Side-chain swaps in a nanobody against ribonuclease VapC

The target was ribonuclease VapC from Pseudomonadota: MILVDTNVWSEAFRPRPDEGVRAWAAANADGMWLSTIVIGELLSGVALMPHGKRREAITAGYDELIASYGTRIAAFDLDAARRYGEVLAFLEAAGRNPGTADAQIAATALARGMALATRNIRDFKGLGLTLIDPWQG

The starting nanobody, numbered sequentially rather than by an antibody scheme, was: DVQLVESGGGLVQPGGSLRLSCAASGRTDSSYNMGWFRQAPGKEREFIGAIDYLFGITYYALSEKGRFTISRDNSKNTLYLQMNSLRPEDTAVYYCAASRDLFFDAEEFDYWGQGTLVTVSS

Here is the predicted structure of the unmutated complex.
């Protein structure tokens, strides 16, 4: 089970999306999970876009993605909330401040015993997470 | 350079179904997002939907939601458009398009097929 960070999903919209990320996503499709925190970031990003065809199409695409994941959506629930304080304390002690959303995503992965796929491996080192960088194909 | 060839168009009765194919050839090692457009006589090309290269997420125009399904077979380098519950107003030339970046407007796509005619007639 692999919780997939926002920056991995967002690669689809970057110029010339990375081939290694595509190959990784294809190989791991059945094991990929959405976080409710990631969903919030994706949907807020599109909601802040100018009105138009691009915003409408991306909104529809994210709605379809969320629907297709059904039972593979990991909420930031009570167990994740209990882990969140420990995550923040560790990161502060290590001189890192990855932000609230990143810490909540990490806490969700820890509470569920999931690996975390992210571009920002360094922000999460030392938390006891299995970390995957899809760009390192 | 990518070449795109549509097939599967033809005459179909209202309420019928049709599956269009778009065969891609040329540079097969490049990442391309793909989409379907249509153009009725006297109208601009209308976006139907696209599929992104990375995750295969499908993006549909709101007007086409529920009747049309886009899929891709990467082993055959082929894009499909399944059209169900066809109506006379679906009569148009249907185009396959490809682009390196994910776009939803006709002006932004780099490669186009010649088109295949779909006629829905009672």
């Amino acid at each position: 089970m692999i919780l997939v960070d926002t920056n991995v999903w967002s690669e689809a919209f970057r110029p010339r999306p990375d081939e290694g990320v595509r190959a990784w996503a294809a190989a791991n499709a059945d094991g990929m999970w959405l976080s409710t925190i990631v969903i919030g970031e994706l949907l807020s990003g599109v909601a802040l876009m100018p009105h138009g065809k691009r915003r409408e199409a991306i909104t529809a695409g994210y709605d379809e993605l969320i629907a297709s994941y059904g039972t593979r959506i990991a909420a930031f629930d009570l167990d994740a909330a209990r882990r969140y304080g420990e995550v923040l304390a560790f990161l502060e002690a290590a001189g890192r401040n990855p932000g609230t959303a990143d810490a909540q995503i990490a806490a969700t992965a820890l509470a569920r015993g999931m690996a975390l796929a992210t571009r920002n491996i360094r922000d999460f080192k030392g938390l006891g997470l299995t970390l995957i960088d899809p760009w390192q194909g | 350079d990518v070449q795109l060839v549509e097939s599967g168009g033809g005459l179909v009765q209202p309420g019928g179904s049709l599956r269009l194919s778009c065969a891609a050839s040329g540079r097969t090692d490049s990442s391309y997002n793909m989409g379907w457009f249509r153009q009725a006589p006297g109208k601009e090309r209308e976006f139907i939907g696209a599929i992104d290269y990375l995750f295969g997420i499908t993006y549909y125009a709101l007007s086409e939601k529920g009747r049309f399904t886009i899929s891709r077979d990467n082993s055959k380098n082929t894009l499909y458009l399944q059209m169900n519950s066809l109506r006379p107003e679906d009569t148009a030339v249907y185009y396959c398009a490809a682009s390196r970046d994910l776009f939803f407007d006709a002006e932004e796509f780099d490669y186009w097929g010649q088109g295949t005619l779909v006629t829905v007639s009672s």

Every structure and every effect on binding described here came from prediction, and none was measured at the bench.

The first round tried L102Q in CDR3, a swap that would probably compromise binding severely. Leu102 had rested against the target's Phe13, with its backbone hydrogen-bonded to the target's Arg54. With glutamine, the nanobody could not be placed reliably. Since glutamine offers the same backbone, the likelier problem was a polar amide beside the aromatic ring. The starting design remained the incumbent.

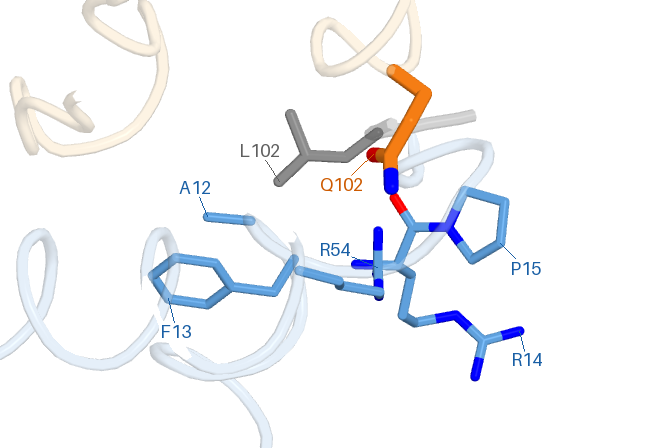
L102Q, with the old side chain in gray, the new one in orange, and target residues Ala12, Phe13, Arg14, Pro15 and Arg54 in blue. These views use one predicted model apiece and draw its polar contacts as dashes; the text follows the consensus of the predictions, so the two can differ.

With R100G, also in CDR3, predicted binding deteriorated sharply relative to the incumbent. Arg100 had sat near the target's Arg16, so removing a like charge might have seemed helpful, yet no dependable complex emerged. The contacts did not explain this, though glycine may have left the loop too flexible.

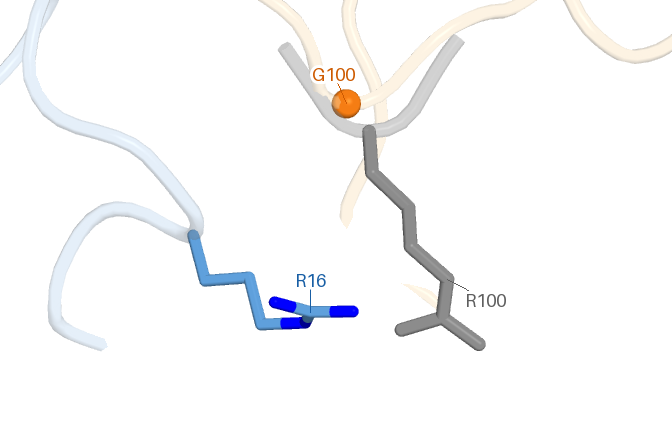
R100G beside the target's Arg16.

The D105G variant's computed affinity fell steeply. Asp105 in CDR3 had formed a salt bridge with Lys53 on a target helix, and with glycine the binding mode became uncertain. Losing the charge pair, loosening the backbone, or both could have been responsible.

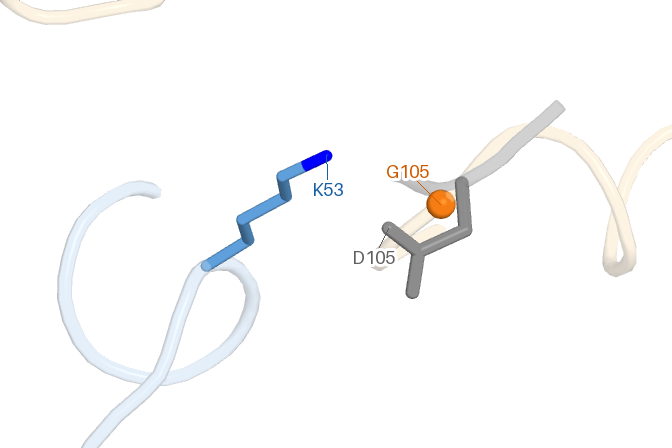
D105G with the target's Lys53.

Introducing Y59R into CDR2 was predicted to weaken binding greatly. Tyr59 had covered the target's Phe13, Ala57, Ile58 and Gly61, a nonpolar patch with little to compensate a buried charge. That mismatch probably explained why the arginine variant found no convincing fit.

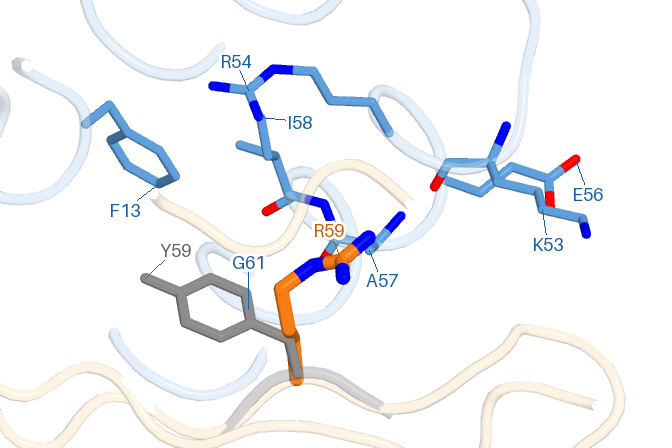
Y59R among target residues including Phe13, Ala57, Ile58 and Gly61.

As for L102N, the modelled nanobody ended up binding far worse. Asparagine is close to leucine in size but polar, and like glutamine it left the complex poorly defined. Both results suggested that the target's Phe13 needed a hydrophobic partner at this CDR3 position.

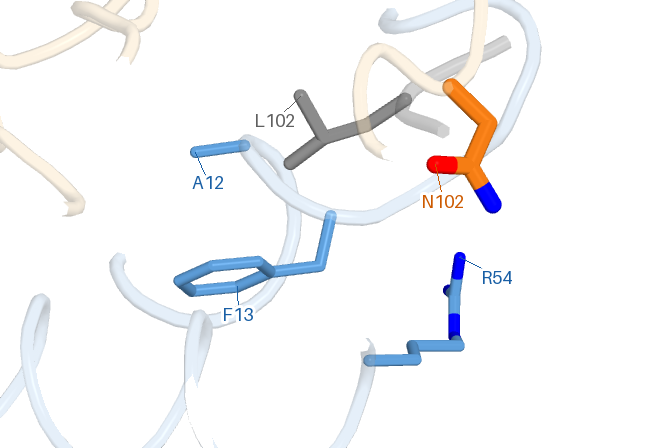
L102N with the target's Ala12, Phe13 and Arg54.

The sequence containing D105P was predicted to bind much more loosely. Proline could not replace the salt bridge to the target's Lys53, and the docking was again unreliable. Because a flexible residue and a rigid one had both fared badly, the missing carboxylate was the simplest common cause, although either could also have distorted CDR3.

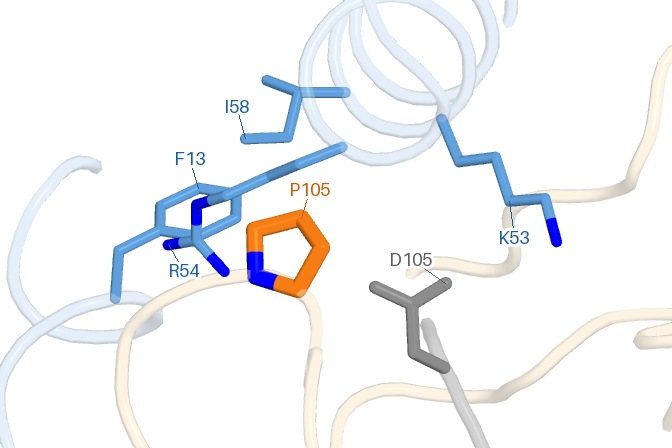
D105P with the target's Phe13, Lys53, Arg54 and Ile58.

Making L54K in CDR2 would, by prediction, badly compromise binding. Leu54 had nestled among the target's Glu11, Ala12, Pro17, Val21 and Arg22, whereas lysine gave no trustworthy arrangement. Despite the nearby glutamate, this niche apparently suited a branched hydrocarbon better than a long, positively charged side chain.

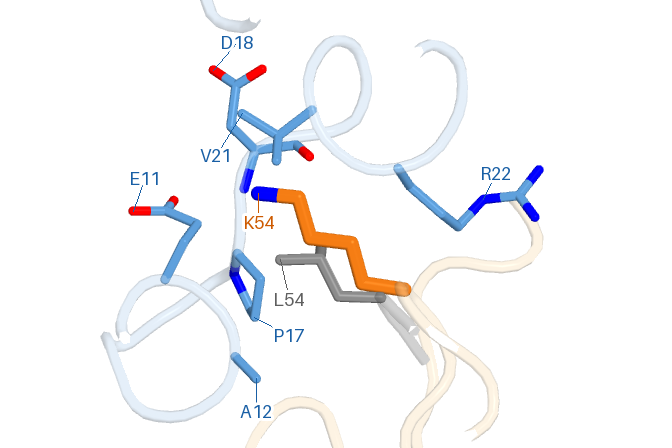
L54K among target residues including Glu11, Ala12, Pro17, Val21 and Arg22.

With T58R in CDR2, predicted binding improved over the incumbent. Thr58 had only grazed the target's Gly61 and Glu64. The longer arginine lay against Glu64 and formed a salt bridge with it, which plausibly accounted for the gain by engaging an acid on the target helix. This variant became the incumbent.

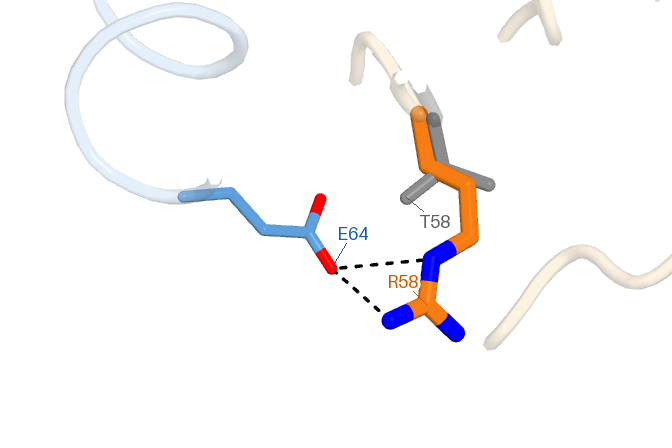
T58R beside the target's Glu64.

The R58H variant's expected affinity dropped far below that of the new incumbent. Histidine is shorter than arginine and mostly uncharged at neutral pH, so it presumably could not sustain the salt bridge to the target's Glu64. The nanobody's placement became doubtful.

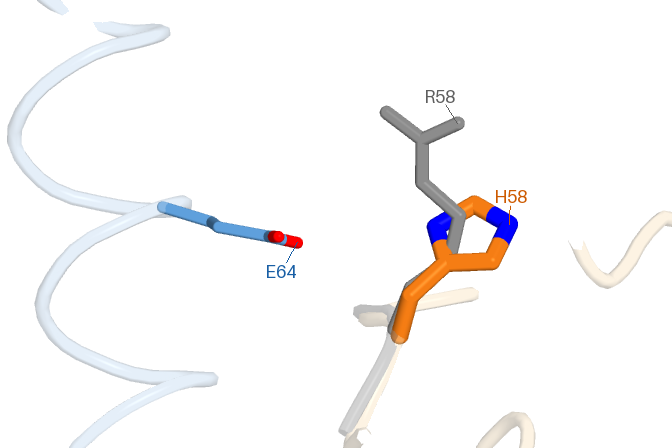
R58H with the target's Glu64.

When R58Y was introduced instead, modelled binding again weakened greatly, with no well-defined complex. Tyrosine offered bulk and a hydroxyl but no positive charge for the target's Glu64. Since the small, neutral threonine had supported a defined complex, the two rings may also have fitted poorly here. Arg58 stayed.

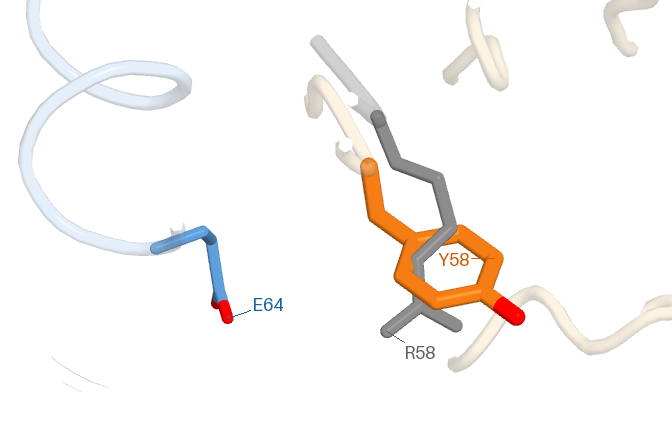
R58Y with the target's Glu64.

As for Y59W, the nanobody came out binding far worse in the prediction. Tryptophan kept this CDR2 position aromatic, yet tyrosine's packing on the target's Phe13, Ala57, Ile58 and Gly61 gave way to an uncertain fit. Taken with the arginine result, this suggested that the patch selected for shape as well as chemistry.

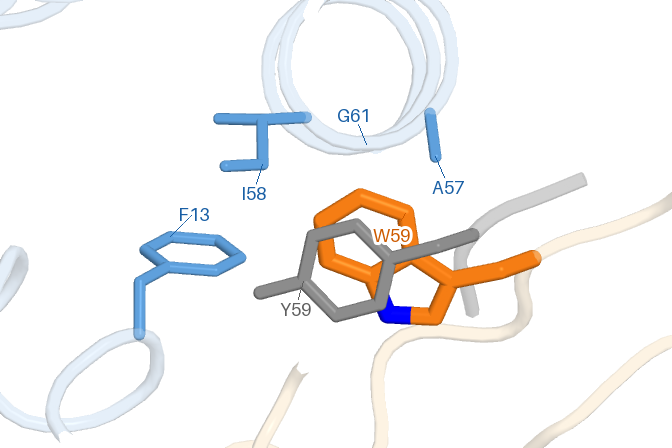
Y59W with the target's Phe13, Ala57, Ile58 and Gly61.

The sequence containing D52M in CDR2 was computed to bind much more loosely. Asp52 had only brushed the target's Ala12, while methionine packed against both Ala12 and Phe13. The nanobody's Ser31 also gained a backbone hydrogen bond to the target's Arg22, and the nanobody's Ile57 reached Phe13. However, Tyr59 lost its hold on the target's Phe13, Ile58 and Gly61. The added contacts seemed to have displaced more valuable ones.

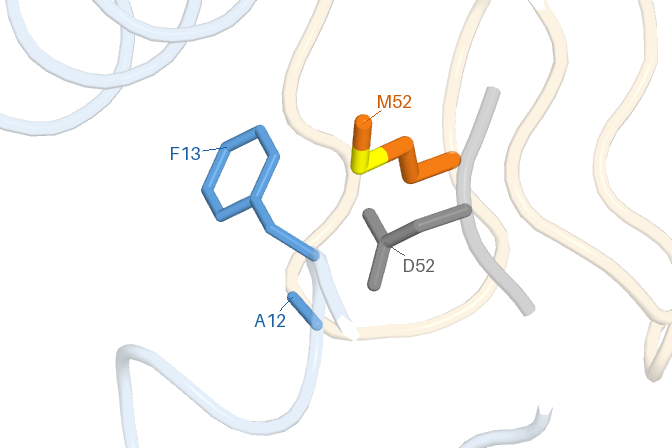
D52M with the target's Ala12 and Phe13.

Making F103T in CDR3 would probably improve binding, the prediction indicated. Phe103 had made no consistent contact with the target, and threonine only skimmed the target's Arg54, so the contacts offered little explanation. Shedding a bulky ring may have helped the loop seat its neighbours, Leu102 and Phe104. The swap joined T58R in the incumbent.

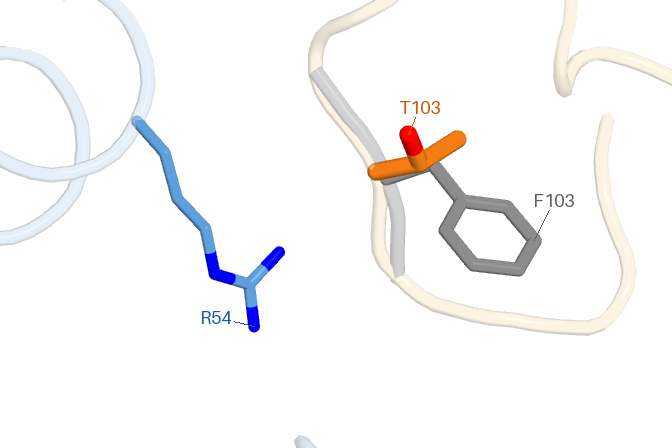
F103T beside the target's Arg54.

With F55L in CDR2, modelled binding deteriorated heavily against that incumbent. Phe55 had occupied a hydrophobic site formed by the target's Val8, Trp9, Ala12, Ala25 and Met32. Leucine, though also nonpolar, yielded no credible docking, perhaps because it lacked the ring's reach and flat face.

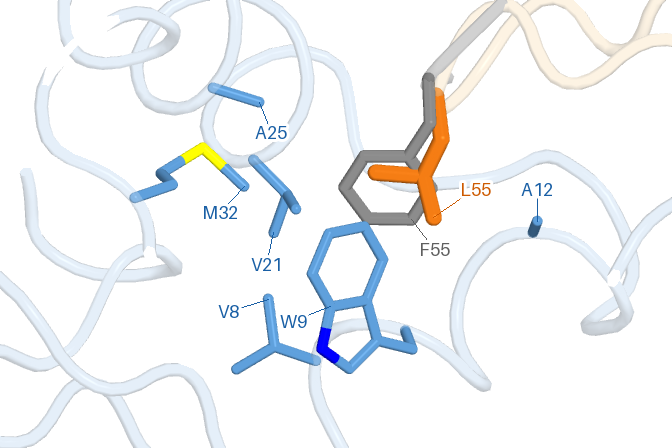
F55L with the target's Val8, Trp9, Ala12, Val21, Ala25 and Met32.

The F55N variant's predicted affinity also decreased greatly, and its position on the target was unresolved. Asparagine gave up both the size and the hydrophobicity of phenylalanine, which fitted the view that the site around the target's Trp9 called for a large nonpolar ring.

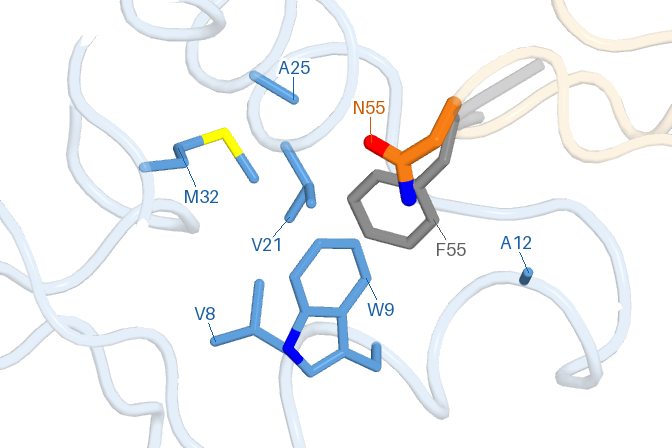
F55N with the target's Val8, Trp9, Ala12, Val21, Ala25 and Met32.

Introducing Y53S into CDR2 was expected to strengthen binding. Tyr53 had hydrogen-bonded to the target's Glu19 and leaned on its Arg22, while serine kept only a glancing contact with Arg22. Those losses did not account for the improvement, although a smaller residue might have let the adjacent Leu54 and Phe55 settle more easily. The swap was kept.

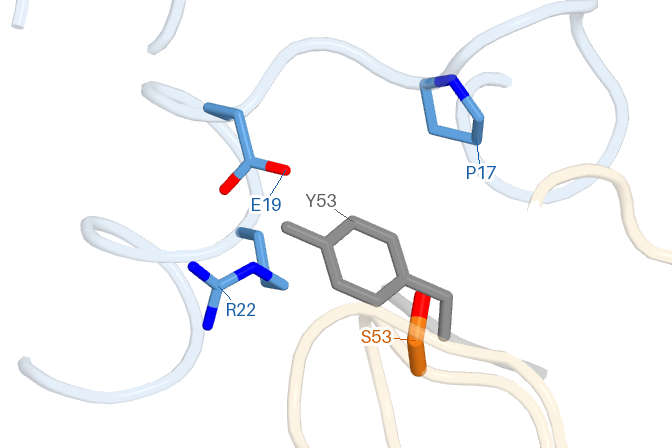
Y53S with the target's Pro17, Glu19 and Arg22.

The best design of the series carried Y53S, T58R and F103T, and its predicted binding ranked far above that of the start: DVQLVESGGGLVQPGGSLRLSCAASGRTDSSYNMGWFRQAPGKEREFIGAIDSLFGIRYYALSEKGRFTISRDNSKNTLYLQMNSLRPEDTAVYYCAASRDLTFDAEEFDYWGQGTLVTVSS

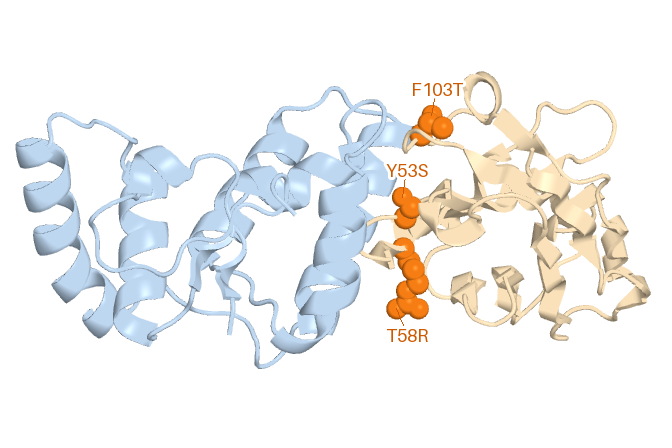
The whole final complex, with the target in pale blue, the nanobody in pale orange, and the side chains that differ from the start as orange spheres.

The predictions favored a hydrophobic interface built from CDR2 and CDR3. In the confidently modelled final complex, the nanobody's Phe55 sat against the target's Val8, Trp9, Ala12, Ala25 and Met32, and its Leu54 against the target's Glu11, Pro17 and Arg22. Its Tyr59, Leu102 and Phe104 gathered around the target's Phe13. Among the residues tried, the preference was for leucine at 54 and 102, phenylalanine at 55 and tyrosine at 59. The nanobody's Ile57, Leu62 and Phe104 added packing, and its Asp101 hydrogen-bonded to the backbone of the target's Arg16, but these positions were never varied.

Around that core, the predictions favored complementary charges, with arginine at 58 for the target's Glu64 and aspartate at 105 for its Lys53. They also preferred small polar residues to the original aromatics at 53 and 103. They argued against polar or charged swaps in the hydrophobic contacts, resizing the side chains at 55 and 59, rings at 58, glycine at 100, glycine or proline at 105, and a methionine at 52 that gained contacts at the expense of Tyr59.